# Mutating a helical minibinder against a RING-type domain-containing protein

The starting design was a 63-residue minibinder that laid its first two helices against a RING-type domain-containing protein from Percomorphaceae. Every structure and binding outcome described here was computed, and none came from an experiment.

Target sequence, possibly one domain of the protein: MDWFHCNQCFKKSGSKFAVSSCGHISCEACVKSKQCSTCGVACSYLPITDQMKPQEKVFFMDPGKLIQARMENIAQVCPICASCLTSWRRFHRSLREQLSELRRENGELKKQLSELRRENGEMKKQLLELQRETAELKKPLSQRRASVKKNLSFPHVEFLNTLHFFLLCATGFSRTIPNYWVSISLHL

Starting binder: PRVSRVSIIRAAYRQLRDRGLSGLALQYAVVAASIALDQTDDPDELDEIRRFLEEVARDYAAR

The predicted pose of the binder on its target:
Amino acid sequence: MDWFHCNQCFKKSGSKFAVSSCGHISCEACVKSKQCSTCGVACSYLPITDQMKPQEKVFFMDPGKLIQARMENIAQVCPICASCLTSWRRFHRSLREQLSELRRENGELKKQLSELRRENGEMKKQLLELQRETAELKKPLSQRRASVKKNLSFPHVEFLNTLHFFLLCATGFSRTIPNYWVSISLHL
Amino acid sequence: PRVSRVSIIRAAYRQLRDRGLSGLALQYAVVAASIALDQTDDPDELDEIRRFLEEVARDYAAR
């Protein structure tokens, strides 16, 4: 039972939920004594759990499954309703395909975000190492630590200005990701 | 005020409506109300169902 969310804070998981007598859903952090956290009216709450009466719990099942089950029952007693069930099954399949595609795209974007974070971490390490090497080269020769062996990493010295520029651009990119998530939520 | 199954139906309907799933929300409302109507003879619950369906009608009349 994870298709709903708290009406106040929009939390979708990681909490216990309750339904109010005025018709709103709240998480345990937002539940108030005798008052709806969403609309403020006097109300009571019923926890949404597997311990609910069957007559109540059924209305929190997947809406598509509930509609399909009811239409199948009606189609058994009324052949005219059989075409309605066929249309509903087609519509429901189309929605499932769209949801599956959005989940795939979301997974891919998460993967790209993780890779960019890893690349930024590597660039920070290279920048820090170049800063250390630069500081050593600015010391007088008598003060330089005795260099036993140097790795041939000096080709990266030219990237200092470029890496700084890219770090500034990455700040602008991170502002875009929250808007994408809001867009996805609005289409579901 | 007590939590009734009509309160539950109303909460679920509003979750769908507020997500912009207006077609699904309407279908859910009709189906859930029909299930509740089949299961009740209580005049108070019948009145709750009527008020719920009036809310749904107002939501779709405002379009």

The binder's N-terminal loop set V3 against target S20, S21, Y45 and L46. Helix 1 ran across the neighbouring strands and loops, placing I8 on target V19, E56 and F60, while Q15 and R19 hydrogen-bonded around target H5. Helix 2 brought Y28, V31, A32 and I35 onto a largely hydrophobic patch around target F59, P63, L66 and I67, and D38 formed a salt bridge with target R70.

Each step mutated the binder and compared it with the parent, the best design up to that point.

## Step 1: R19I

In the model, R19I moved binding neither up nor down. The arginine, on helix 1, had hydrogen-bonded to the backbone of target W3 and to H5, and had also packed against H5. Isoleucine, which has no polar side-chain atoms, only grazed H5, while binder R5 picked up target Q55. The arginine's hydrogen bonds seemed dispensable, but with no gain the parent stayed.

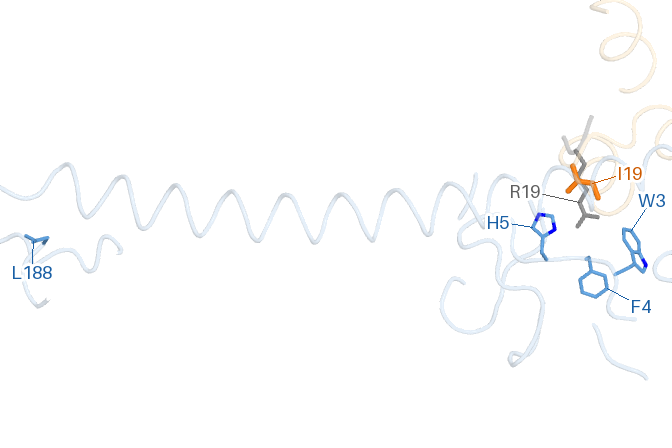
R19I beside target W3, F4 and H5, with the old side chain gray, the new one orange and the target's residues blue. Dashes in these pictures mark polar contacts in a single prediction; a bond that most other predictions lack is treated as absent in the text.

## Step 2: V3E and Y28H

The V3E and Y28H variant was predicted to bind far more weakly than the parent and was discarded. V3 had nestled against target S20, S21, Y45 and L46. Y28 had packed on target P63 and L66 and hydrogen-bonded to the F59 backbone. The variant could not be placed on the target with confidence, so its contacts were unknown. A carboxylate beside Y45 and L46 could have been costly, as could a smaller ring at position 28, and this step did not separate them.

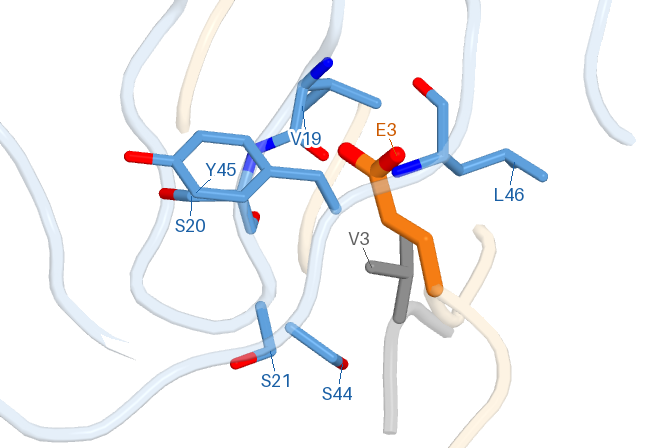
V3E near target S20, S21, Y45 and L46, with the variant superimposed on the earlier design's pose.

## Step 3: D18E and Y28H

D18E with Y28H was computed to be binding-neutral, leaving the parent in place. On helix 1, D18 had hardly reached target N7, and the longer glutamate hydrogen-bonded to it. H28 still packed on target P63 but gave up L66 and the bond to the F59 backbone. Histidine was tolerated here, which pointed to V3E as the likelier problem in step 2, although the new N7 bond might have masked a cost.

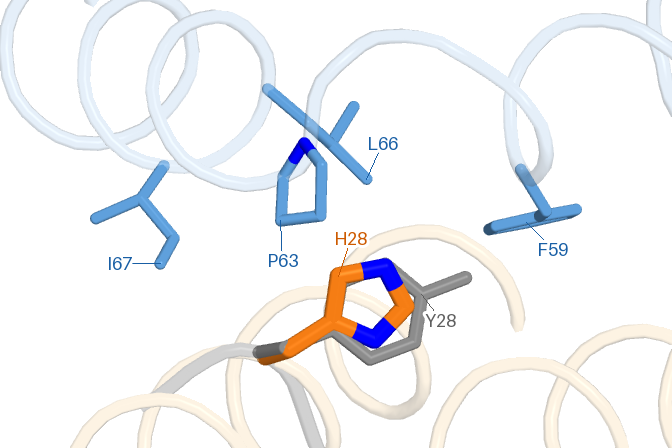
Y28H with target F59, P63, L66 and I67.

## Step 4: V3Y and A32N

V3Y with A32N was likely detrimental to binding and was not kept. Tyrosine retained target S21 and L46 and made a backbone hydrogen bond to S44, but lost the valine's packing on S20 and Y45. On helix 2, N32 stayed against target F59, as alanine had, and added a hydrogen bond to R70.

Nearby contacts shifted too: binder S7 lost its bond to the target S21 backbone, I8 traded target V19 for L46, and V31 left target I67. Either larger side chain might have disturbed the fit.

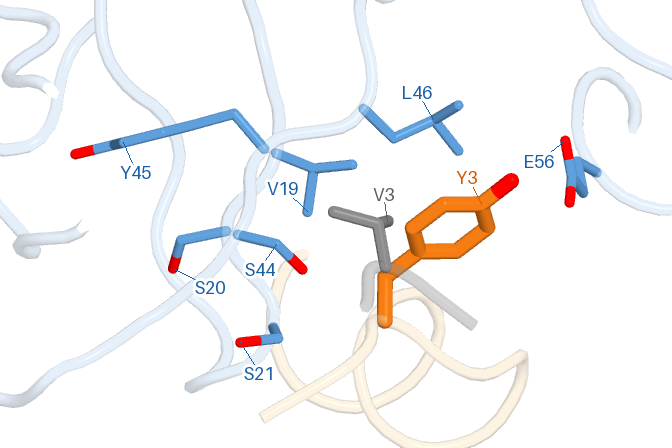
V3Y among target S20, S21, S44, Y45 and L46.

## Step 5: Q15R

With Q15R, modelled binding fell steeply, and the mutation was dropped. The glutamine, on helix 1, had packed against target W3, F4, H5 and I25, and hydrogen-bonded to N7 and to both the backbone and side chain of H5. The variant had no reliable pose to inspect. A glutamine amide can both donate and accept hydrogen bonds, whereas arginine's longer, charged side chain only donates, which plausibly made it a poor match for this site.

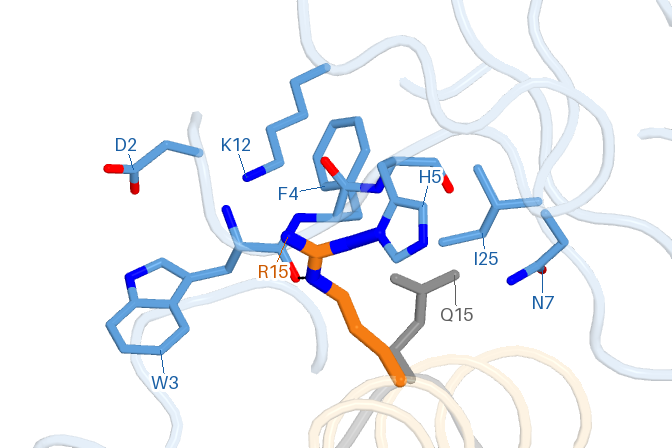
Q15R with target W3, F4, H5, N7 and I25.

## Step 6: L16I and L24F

Predicted binding of the L16I and L24F variant was on par with the parent's, so neither mutation was retained. On helix 1, I16 touched target W3 and P63 just as leucine had. On helix 2, F24 extended the leucine's contact with target P63 to G64 and I67. This region apparently accepted different hydrophobic shapes without rewarding the extra coverage.

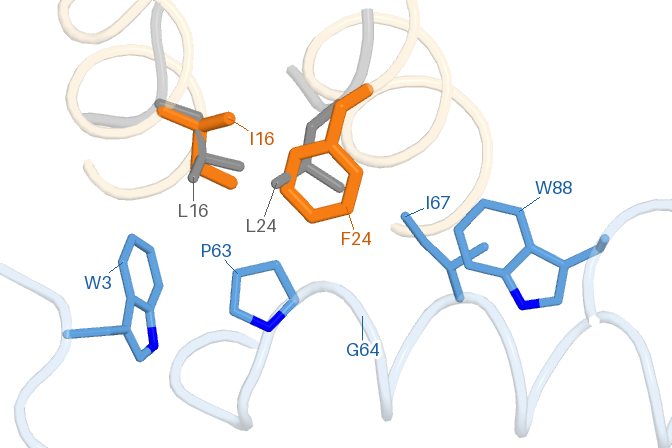
L24F and L16I near target W3, P63, G64 and I67.

## Step 7: I8M

I8M was a predicted gain for binding, and the variant became the parent. Isoleucine had packed on target V19, E56 and F60. Methionine kept E56 and F60 and reached M52, with V19 no longer among its main contacts in this model. Its long, unbranched side chain probably adapted better to this mostly hydrophobic pocket. On helix 2, binder I35 gained target V58, while Y28 eased off P63.

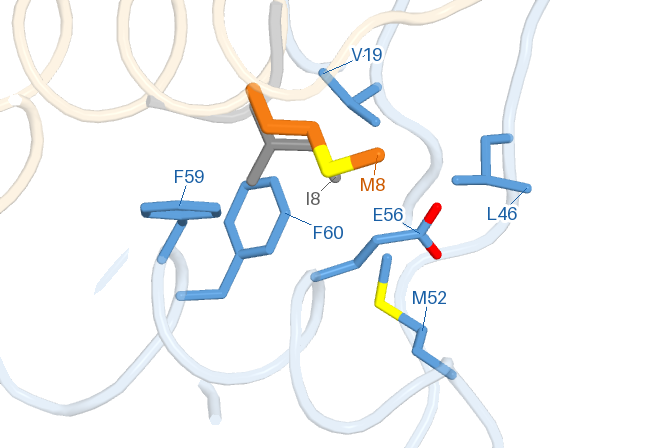
I8M among target V19, M52, E56, F59 and F60.

## Step 8: Q15K and S34D

Q15K with S34D was expected to be severely detrimental to binding and was rejected. Lysine kept hydrogen bonds to the target H5 backbone and N7 and packed on W3, F4 and H5. It lost the glutamine's bond to the H5 side chain and its contact with I25. On helix 2, D34 replaced the serine's hydrogen bond to target R70 with a salt bridge.

That charge pairing looked reasonable, and the arginine result made position 15 the stronger suspect, though S34D was never tested alone.

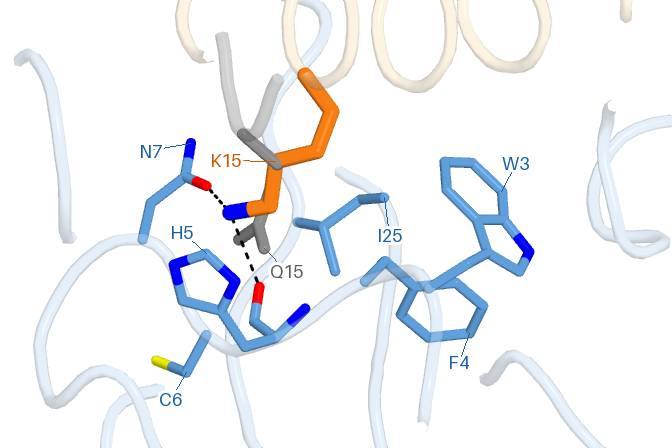
Q15K with target W3, F4, H5, N7 and I25.

## Step 9: A12G

Computed binding held level after A12G, and the parent was unchanged. The alanine's methyl group had packed on target W3 from helix 1, whereas glycine scarcely met the ring. Binder Q15 also lost target I25, and Q39 lost target F59. None of these contacts seemed essential, which made the loss of I25 an unlikely sole explanation for step 8.

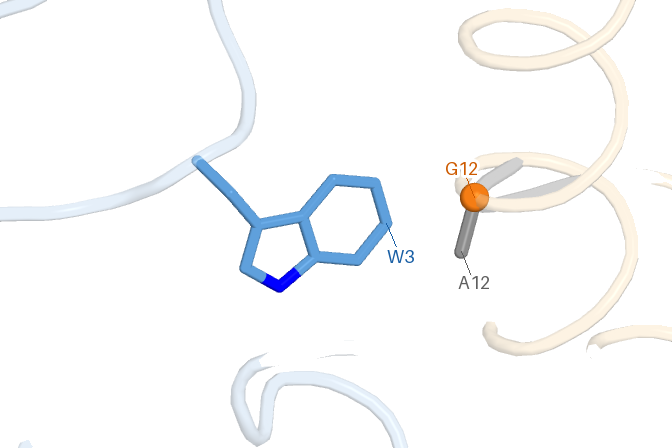
A12G beside target W3, with the old binder superimposed on the new pose.

## Step 10: D38Y

The D38Y variant was modelled to bind about as well as the parent and was not adopted. D38, late in helix 2, had formed the salt bridge with target R70. Tyrosine found no lasting target contact, and binder S34 lost its hydrogen bond to R70 as well. These polar interactions probably contributed little, as often happens where water competes for the same groups.

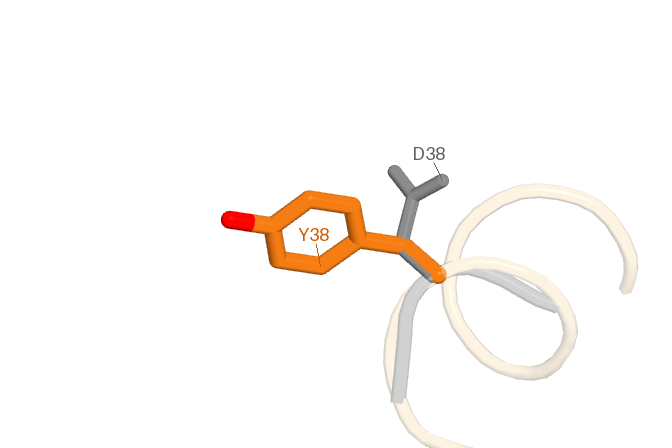
D38Y, with the old binder overlaid on the new pose and no target residue near enough to draw.

## Step 11: Y28E

Y28E was a large predicted loss for binding and was discarded. In this parent, the tyrosine had packed on target L66 and hydrogen-bonded to the F59 backbone. Glutamate held no consistent contact with the target. Helix 1 was affected too, as A12 switched from target W3 to F59 and Q15 lost its bond to target N7.

Histidine had lacked the same F59 bond in step 3 without an overall penalty. The likelier trouble was therefore replacing a ring with a negative charge beside a hydrophobic patch.

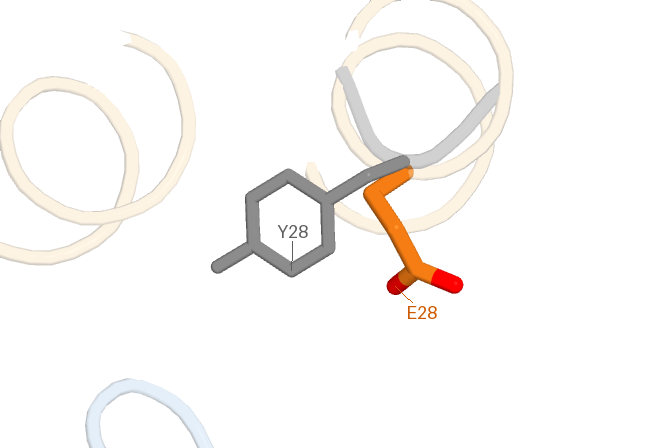
Y28E, with the old binder superimposed on the new pose and no target residue within drawing range.

## Step 12: L26Q and A36M

L26Q with A36M was likely beneficial for binding, and both joined I8M in the new parent. The two positions lay on helix 2. Neither leucine nor glutamine at 26 made a stable target contact, and M36 only brushed target F59, as alanine had. Elsewhere, binder R5 gained target E56 and Q39 lost target F59. The contacts did not explain the improvement, and neither mutation could be credited alone.

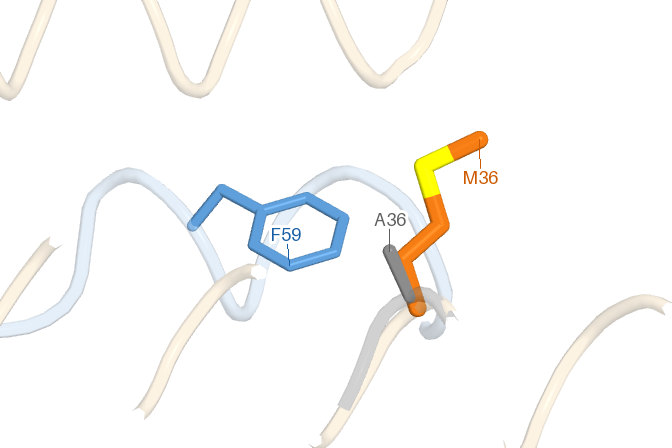
A36M near target F59, with the old binder overlaid on the new pose.

## Step 13: Q27N

Q27N shifted predicted binding in neither direction and was not kept. Asparagine, one methylene shorter, packed on target I67 from helix 2 as glutamine had. The contact apparently did not depend on the longer side chain.

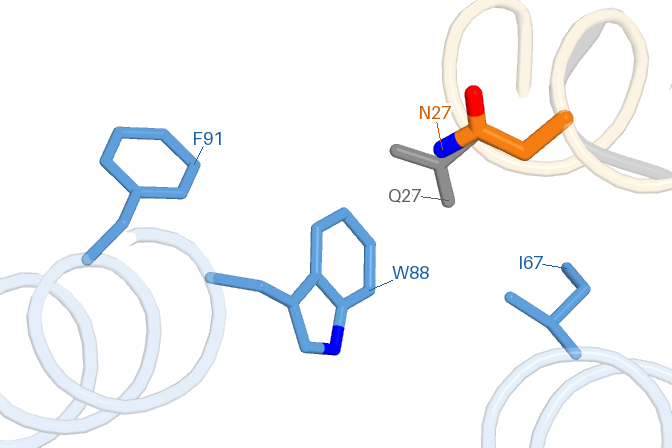
Q27N with target I67, W88 and F91.

## Step 14: A61R

The A61R variant matched the parent in computed binding and did not replace it. Position 61 lay on helix 3, where neither alanine nor arginine engaged the target in any sustained way, so the added charge had no evident partner.

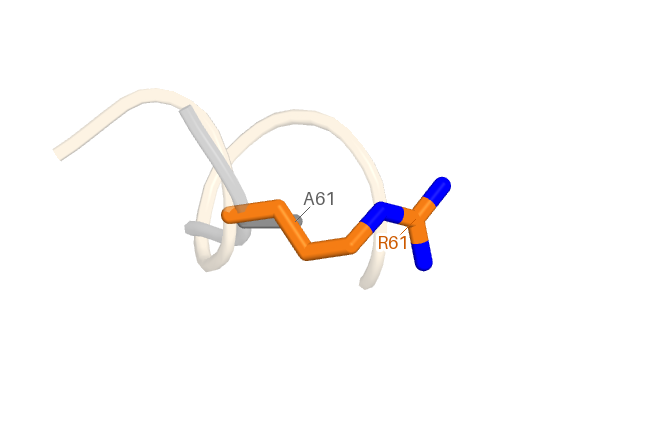
A61R, with no target residue close enough to be shown.

## Step 15: Q27N and A61R

Together, Q27N and A61R were binding-neutral in the model, and the parent stood. N27 now made only a glancing contact with target I67, where glutamine had packed, and R61 remained clear of the target. Combining the mutations revealed no hidden benefit.

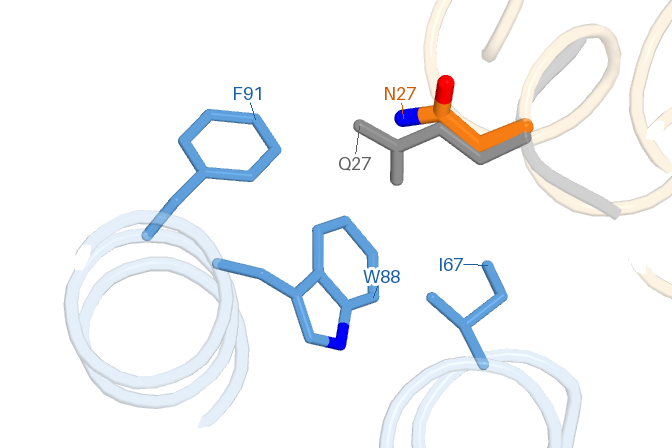
Q27N in the double mutant, near target I67, W88 and F91.

## Step 16: R10F and Q27S

R10F with Q27S was likely neutral for binding and was set aside. On helix 1, R10 had packed on target G23, which phenylalanine merely skimmed. S27 kept the glutamine's contact with target I67. Binder R14 gained packing on target H24, while Q15 lost packing on W3 and I25 but kept its hydrogen bonds. Positions 10 and 27 both seemed permissive.

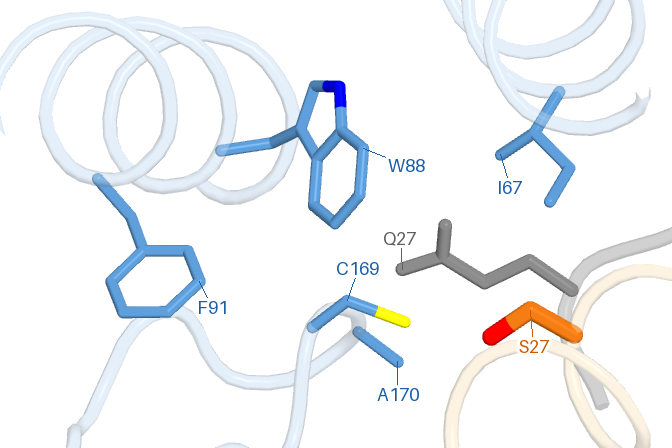
Q27S with target I67, W88 and F91.

## Step 17: R5E and Q15L

After R5E and Q15L, modelled binding dropped sharply, and neither was carried forward. R5, early in helix 1, had hydrogen-bonded to target Q55 and packed on E56 and F59. Glutamate kept only F59 and brought a negative charge near the acidic E56. Binder Q39 also lost its hold on target Q55.

L15 preserved the packing on target W3, F4, H5 and I25, but none of the glutamine's hydrogen bonds. This suggested that filling the site was not enough, though the charge reversal at position 5 could also have been responsible.

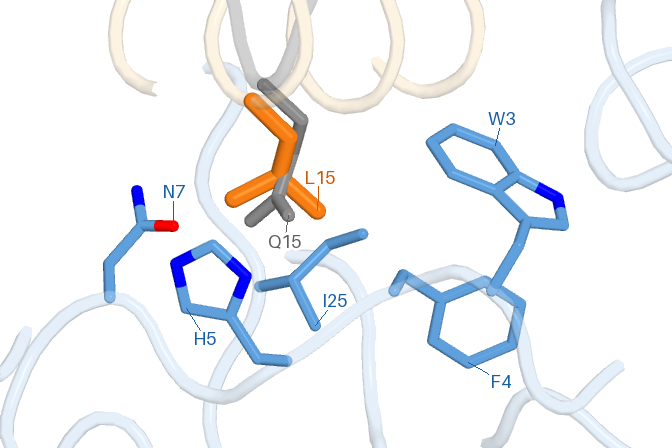
Q15L among target W3, F4, H5, N7 and I25.

## Step 18: A33L and A61R

The A33L and A61R variant was predicted to bind on a level with the parent, which was retained. Neither position 33, on helix 2, nor position 61 held a target contact before or after. Small rearrangements appeared to cancel: binder M8 and M36 gained target F59, while R5 lost target E56 and Q27 lost I67.

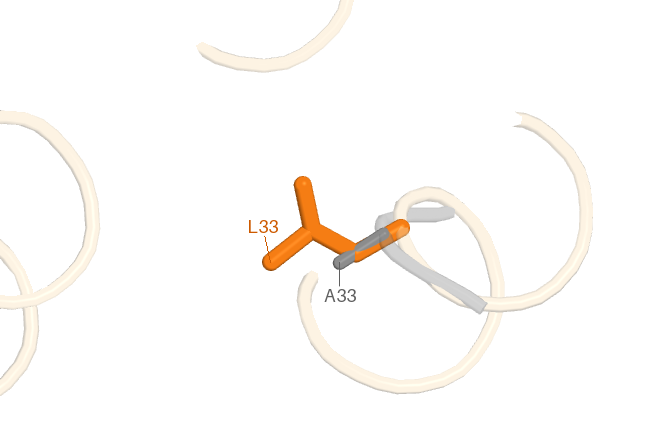
A33L, with no target residue near enough to be drawn.

## The final design

The best design overall came from step 12 and carried I8M, L26Q and A36M. It was predicted to bind better than the start, with a confidently modelled interface.

Final binder: PRVSRVSMIRAAYRQLRDRGLSGLAQQYAVVAASIMLDQTDDPDELDEIRRFLEEVARDYAAR

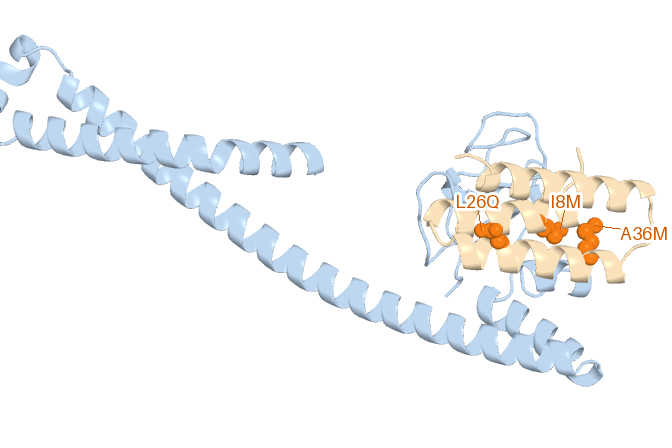
The whole final complex, with the target pale blue, the binder pale orange and the side chains that differ from the start as orange spheres.

## What this target wanted from a binder

The predictions favored glutamine at binder position 15, a neutral amide able to hydrogen-bond with target H5 and N7. Every variant that replaced it fared far worse, although only arginine was tested alone. At position 8 they favored flexible, hydrophobic methionine against target M52, E56 and F60. At position 28 they favored a ring beside target F59, P63 and L66, with tyrosine retained and histidine tolerated alongside D18E.

On evidence from paired mutations, they also favored keeping compact valine at 3, arginine at 5 and alanine at 32, and adding Q26 and M36 together. Binder I9, V31 and I35 packed on the target helices around F59, L66 and I67, but were never mutated.

The models argued against a positive charge at position 15, a negative charge at 28 and, less certainly, glutamate at 3 or 5. They were largely indifferent to the substitutions tried at 10, 12, 16, 19, 24, 27, 33, 38 and 61, even those that removed hydrogen bonds or a salt bridge.